The starting design is a 90-residue minibinder that lays its first two helices against a bacterial amidohydrolase.

Target sequence: MAFRVDAAAVPPLTLRGGNAVDSYATPPPRDPAIDTPSEGYLETHAHFALPHLDAASWRHYLPRLIAYALSRLDDPGSMVTEGLLWSLRPPDREPPRLGSLSAEQEAVVVAVLDVLAFDERSVHQDLAMQVLKEYWAPGALYRRRPPEGPG

Starting binder: MSFEGLSLERAEAVLEHLYELLLLMLEEIAKNTDDIDAAWEEYEEVEDLIEEVLANHPELKEKYEEIEEEHKDEKTPGVREIKRRAREAQ

Folding the sequences together gives this model.
Amino acid sequence: MAFRVDAAAVPPLTLRGGNAVDSYATPPPRDPAIDTPSEGYLETHAHFALPHLDAASWRHYLPRLIAYALSRLDDPGSMVTEGLLWSLRPPDREPPRLGSLSAEQEAVVVAVLDVLAFDERSVHQDLAMQVLKEYWAPGALYRRRPPEGPG
Amino acid sequence: MSFEGLSLERAEAVLEHLYELLLLMLEEIAKNTDDIDAAWEEYEEVEDLIEEVLANHPELKEKYEEIEEEHKDEKTPGVREIKRRAREAQ
Repeated sequence: MAFRVDAAAVPPLTLRGGNAVDSYATPPPRDPAIDTPSEGYLETHAHFALPHLDAASWRHYLPRLIAYALSRLDDPGSMVTEGLLWSLRPPDREPPRLGSLSAEQEAVVVAVLDVLAFDERSVHQDLAMQVLKEYWAPGALYRRRPPEGPG
Repeated sequence: MSFEGLSLERAEAVLEHLYELLLLMLEEIAKNTDDIDAAWEEYEEVEDLIEEVLANHPELKEKYEEIEEEHKDEKTPGVREIKRRAREAQ
């Protein structure tokens, strides 16, 4: 259960809060009655909010973003799916966001990118393939690997 | 070619993730979600994705049954309660 702990945690910044930051507003306090990540909530907030999330907040929302993307492979107007894909692009951050994933979490992300890049129904193939090449595939162009011992 | 191109290892990772999400959605719905009918519809969409993965990777059916058995004490009562609340909200 790769994301169980992150999904159960209170995110430091909600998608609604990140959307407010994107509009140069003060993020509102989290409200569980409002900030449950339904599909409508993601559609309203995710695209503009995702660039502003710290690693913990980002991982909190990844499960629902992934399910949304898999449910809507053939939707060319999905700003949520585009937002997810853009959030997976390098460069990484300080402190790391992409590098904050566990091996199990990374395996899920890579599997989802494979679906988005290669499933014939997917209208997001070009961007998903670009994201794989940039960071997630073996030999990726822009991923800085931790130093191996002598390597 | 739906999910068919995934390796077995990747399909298993997706399957485990989707099941994890069902459990998380039940917890969220139990916290008195404003639109229970919409939330239940979203839950059913995730179930449909699981069915699609299993249809394309039938060798994962035993694994899925193990996952379900492992978590049935958490899932079955939650699903029953949410269905009850959805009927009452109509």

The binder's first helix runs from target A111 and D114, past target F3, P63 and V108, to target R64 and T36. Its second helix meets target S38, E39 and L70, while its opening loop rests on target V115. All structures and binding changes here come from a computer model assessing predicted interfaces, and none is measured. Each mutant is compared with the baseline, the best design so far.

## Mutant 1: R10Q

Problem: What happens when R10Q replaces an arginine in the first helix with a shorter, neutral glutamine?

Solution: The modelled interaction gets stronger, and R10Q enters the baseline. Both side chains rest on target A111, but the salt bridge to target D114 becomes a hydrogen bond. A charge pair seems unnecessary here, although the contacts do not explain why glutamine does better.

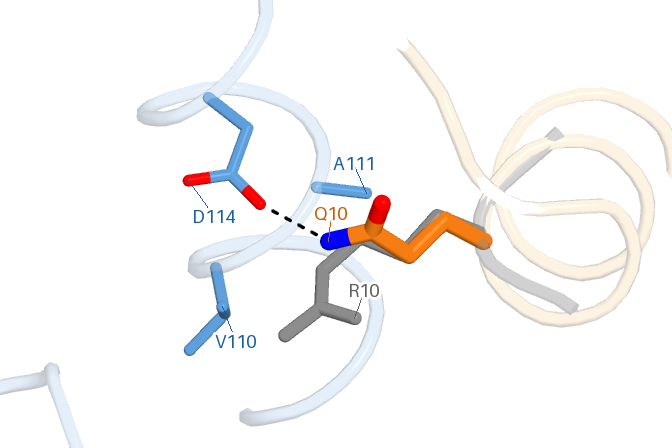
R10Q is shown with the old side chain in gray, the new one in orange, and target V110, A111 and D114 in blue. Here and below, any dashes link polar atoms that lie close in one sampled model; a bond that most other predictions lack is treated as absent in the text.

## Mutant 2: H17V, E20D, L23D, L49K

Problem: How do H17V, E20D and L23D in the first helix fare alongside L49K in the second?

Solution: They bring a large predicted loss, so the baseline stays. V17 keeps the histidine's partners, but the shorter D20 loses its hold on target R4, including a backbone hydrogen bond. D23 gains a salt bridge to that arginine, while K49 reaches target L70 and S71 but sits near the like charge of target R121. Shorter reach and repulsion may both contribute, though no swap is isolated.

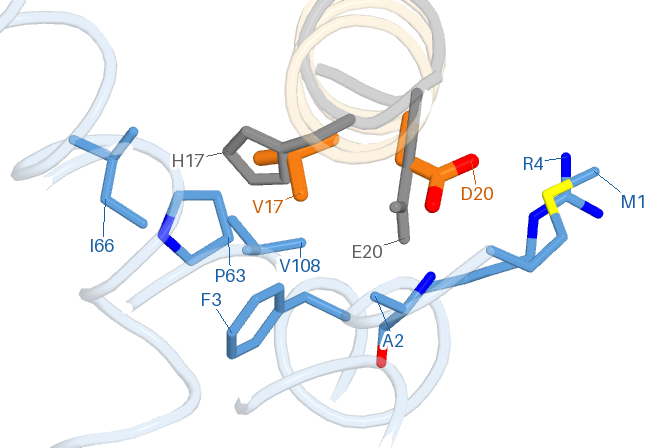
E20D and H17V are shown with target M1 through R4, P63, I66 and V108.

## Mutant 3: L6R, L24Y, E45D, E52A

Problem: What follows from L6R in the opening loop, L24Y in the first helix, and E45D and E52A in the second?

Solution: The modelled interaction gets much weaker, and the swaps are dropped. In the baseline, L6 lies against target A111 and V115, L24 meets target A7, and E45 and E52 pair with target R72 and R121. The mutant cannot be placed reliably, so which of these contacts suffers is unknown.

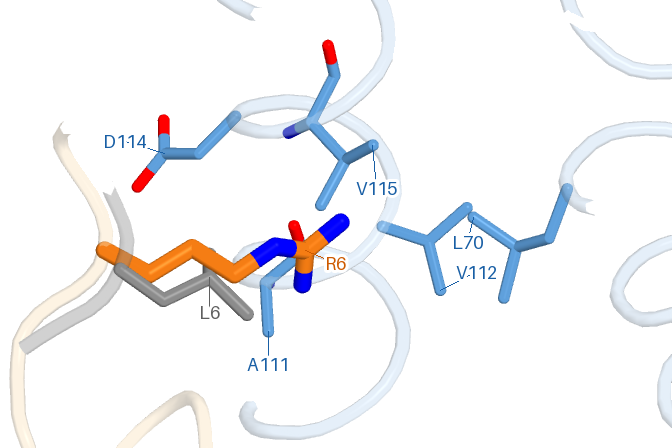
L6R is overlaid on the earlier design's pose, near target L70, A111, V112, D114 and V115.

## Mutant 4: H17F

Problem: Does H17F, which trades a polar ring for a nonpolar one midway along the first helix, make a difference?

Solution: It gives a predicted gain and is carried forward. F17 keeps the histidine's contacts with target F3, P63 and V108 and also reaches target I66. These residues form a hydrophobic patch that probably suits phenylalanine better. Binder L24 and E27 also pick up contacts with target R4.

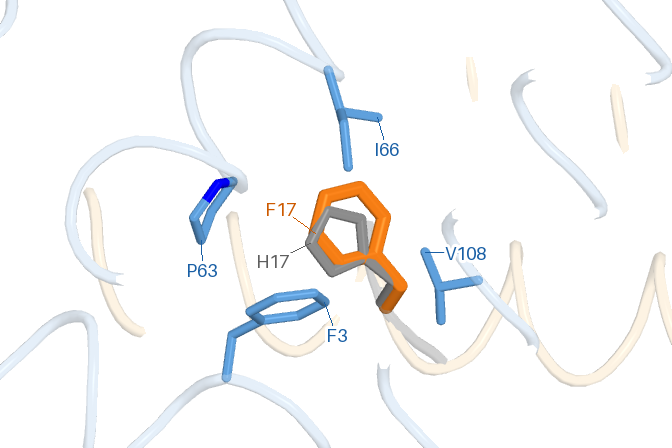
H17F is shown among target F3, P63, I66 and V108.

## Mutant 5: F17V, E20D, E45N, L49K

Problem: What do F17V and E20D in the first helix do together with E45N and L49K in the second?

Solution: The result is a large predicted loss, and none is kept. V17 touches the same patch as phenylalanine with less bulk, and D20 loses the hydrogen bond to the backbone of target A2. N45 gives up the salt bridge to target R72, and position 49 shifts from target L70 to S71. The cost may be spread over several swaps.

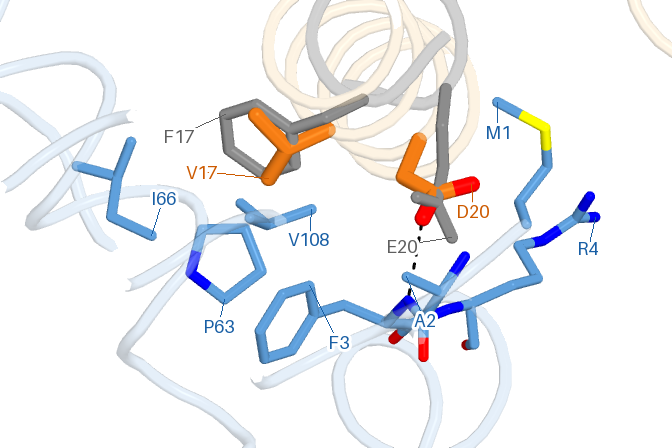
E20D and F17V appear beside target M1 through R4, P63, I66 and V108.

## Mutant 6: E42K

Problem: How does the design respond to E42K, a charge reversal in the second helix?

Solution: The modelled interaction gets far weaker, so E42 stays. Despite the like charge of target E39, the glutamate hydrogen-bonds to that residue's backbone, rests against target S38 and pairs with target R64. Lysine only grazes target S38 and E39, and binder L24, M25 and E28 lose contacts too. Losing this foothold while bringing a positive charge near target R64 probably unsettles the area.

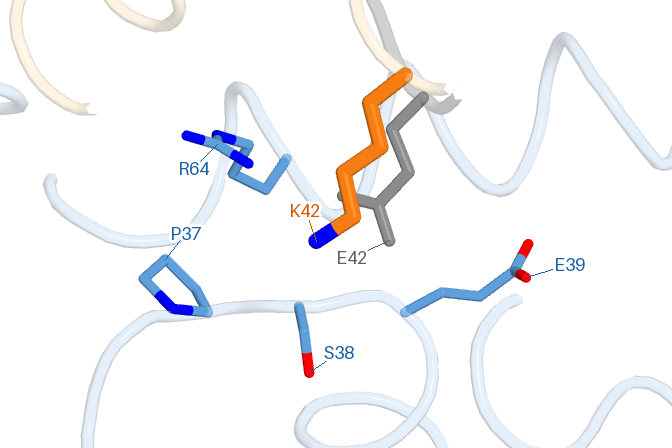
E42K is shown with target P37, S38, E39 and R64.

## Mutant 7: F3Y, L6G, L23M, E52K

Problem: What comes of combining F3Y and L6G in the binder's opening loop with the helix swaps L23M and E52K?

Solution: A large predicted loss leaves the baseline in place. Y3 still lies on target L70 and V115, but G6 has no side chain to cover target A111 and V115. K52 loses the salt bridge to target R121, and position 23, already marginal, makes no lasting contact. The swaps at 6 and 52 are plausible causes, though neither is tested alone.

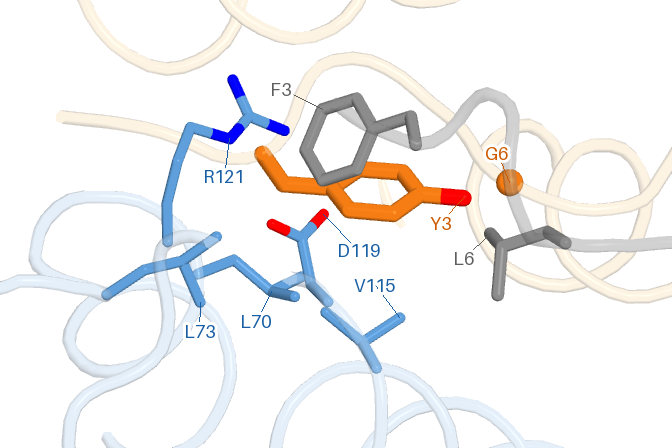
F3Y and L6G are shown with the old binder overlaid on the new pose, near target L70, L73, V115, D119 and R121.

## Mutant 8: L24E

Problem: What is the effect of L24E, which puts an acid in place of a leucine in the first helix?

Solution: Predicted binding is about the same, and the baseline keeps L24. Glutamate still touches target A7, but neither it nor binder E27 now engages target R4. Those particular contacts appear dispensable.

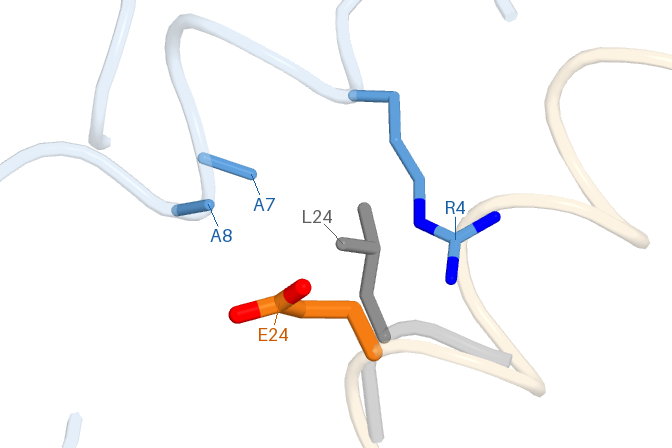
L24E appears next to target R4, A7 and A8.

## Mutant 9: E9Q

Problem: Does removing a charge early in the first helix with E9Q matter?

Solution: The modelled interaction is essentially unchanged, and the swap is not adopted. Neither side chain makes a lasting contact with the target, which probably explains the indifference.

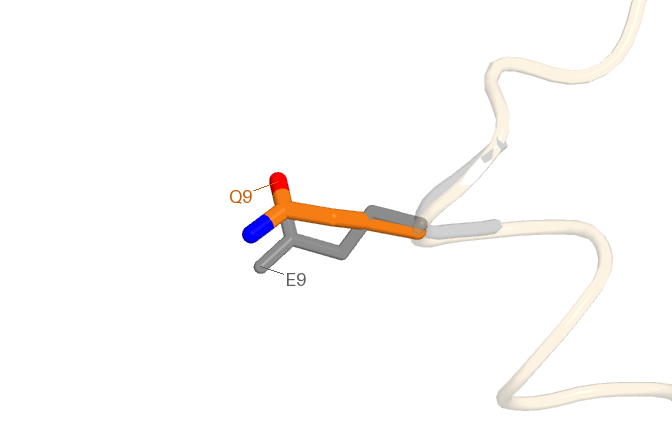
E9Q is shown with no target residue close enough to draw.

## Mutant 10: L22Q

Problem: What happens when L22Q makes a first-helix position polar?

Solution: There is no clear predicted gain or loss, so the baseline stands. Neither leucine nor glutamine engages the target here, and the binder seems to tolerate both.

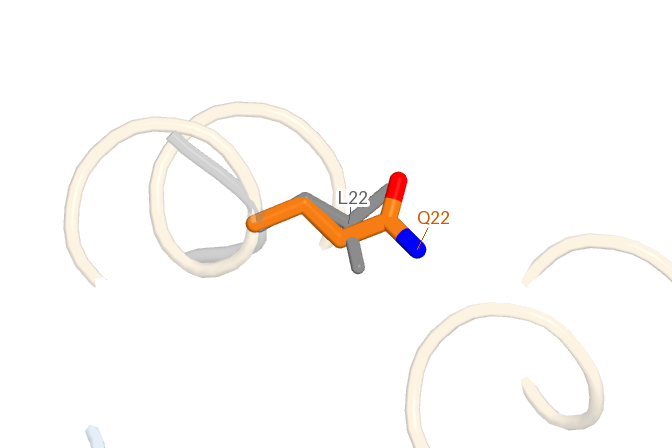
L22Q is shown without target residues, as none lies near enough.

## Mutant 11: V14W

Problem: How does V14W, a much larger hydrophobic side chain in the first helix, fare?

Solution: The predicted loss is large, and V14 is retained. Valine only brushes target A111, and with tryptophan the model finds no dependable arrangement of the complex. The ring may be too bulky for the space, but there are no reliable contacts to confirm this.

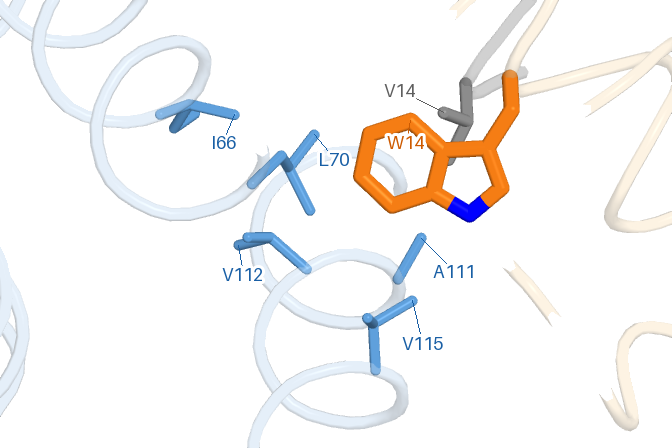
V14W is shown with target I66, L70, A111, V112 and V115.

## Mutant 12: E20D, N32V, E42Y, V46M

Problem: What results from E20D and N32V in the first helix plus E42Y and V46M in the second?

Solution: The modelled interaction gets weaker, and the set is discarded. D20 holds only target M1, where glutamate spans M1 through R4. Y42 stays against target S38 and E39 but lacks both the backbone hydrogen bond and the salt bridge to target R64. V32 remains peripheral, and the firmer contact of M46 with target A67 apparently cannot compensate.

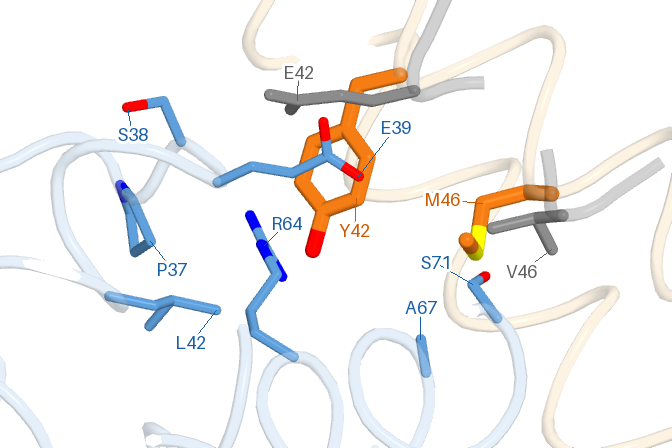
E42Y and V46M appear with target P37, S38, E39, L42, R64, A67 and S71.

## Mutant 13: Q10E

Problem: What does Q10E do by turning a first-helix amide into an acid?

Solution: Predicted binding holds about level, and Q10 stays. E10 rests on target A111 and D114, with a like-charge pairing in place of the hydrogen bond. Since arginine fares worse than glutamine, attraction to target D114 does not seem to govern this position.

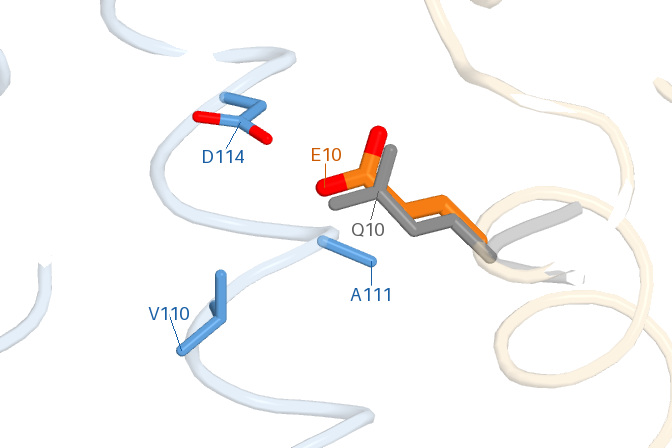
Q10E is shown beside target V110, A111 and D114.

## Mutant 14: F17M

Problem: How does F17M, a flexible chain in place of the first helix's aromatic ring, compare?

Solution: The modelled interaction is about as strong, so F17 remains. Methionine reaches the same target F3, P63, I66 and V108, suggesting that nonpolar bulk matters more than aromaticity. The salt bridge from binder E42 to target R64 also disappears, so its loss alone is unlikely to explain the E42K result.

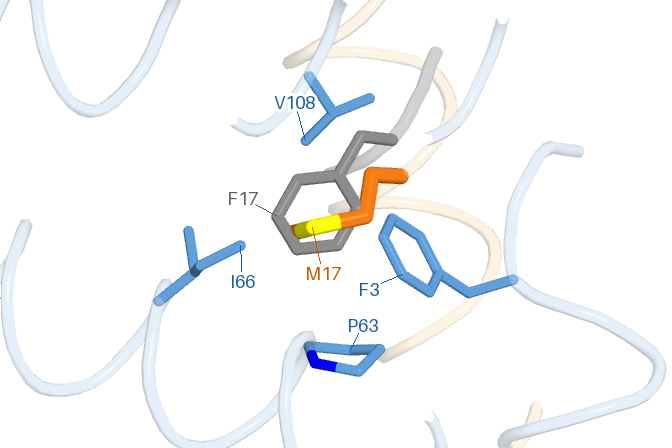
F17M is shown among target F3, P63, I66 and V108.

## Mutant 15: L21V, L22Q, L24E, I82V

Problem: What happens when L21V, L22Q and L24E in the first helix join I82V in the third?

Solution: Together they give a predicted gain and become the baseline. V21 keeps the contact with target P63, and position 24 moves from target R4 and A7 to target R64, whose charge may suit glutamate. Binder Y19 gains a contact with target M1, while Q22 and V82 stay off the interface. L22Q and L24E are each neutral alone, so the gain may come from the valines or from the combination.

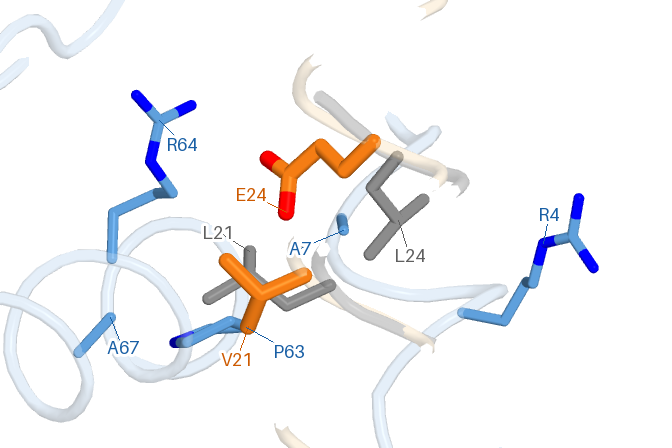
L24E and L21V appear with target R4, A7, P63, R64 and A67.

## What the target favors

The best design carries R10Q, H17F, L21V, L22Q, L24E and I82V. It has a confidently modelled interface and shows a large predicted gain over the start.

Final binder: MSFEGLSLEQAEAVLEFLYEVQLEMLEEIAKNTDDIDAAWEEYEEVEDLIEEVLANHPELKEKYEEIEEEHKDEKTPGVREVKRRAREAQ

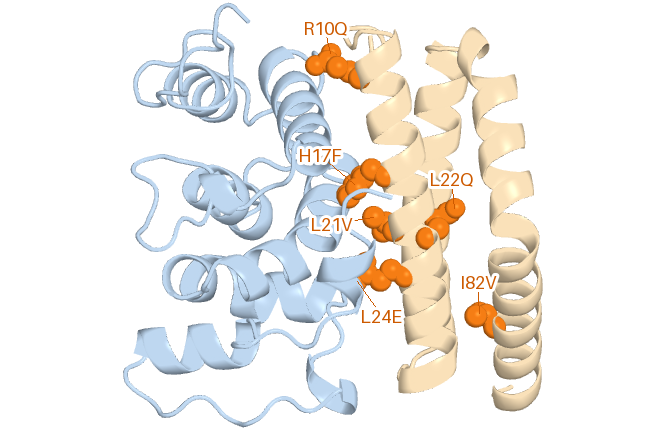
The final complex has the target in pale blue, the binder in pale orange, and side chains that differ from the start as orange spheres.

The predictions favor a large nonpolar side chain, phenylalanine or methionine, at binder position 17, against target F3, P63, I66 and V108. They prefer glutamine to arginine at position 10, with glutamate about as good, and glutamate to lysine at 42, beside target S38, E39 and R64.

Evidence from combined swaps is less direct. It supports keeping binder E20 for its reach to the backbone of target A2 through R4, binder L6 and L49 for hydrophobic contact with target V115 and L70, and binder E45 and E52 opposite target R72 and R121. Binder positions 9, 22 and 24 tolerate the polar swaps tried.

The predictions argue most clearly against tryptophan at binder position 14 and lysine at 42. More tentatively, they disfavor valine at 17, aspartate at 20 and lysine at 49, which appear only in combinations with a predicted loss.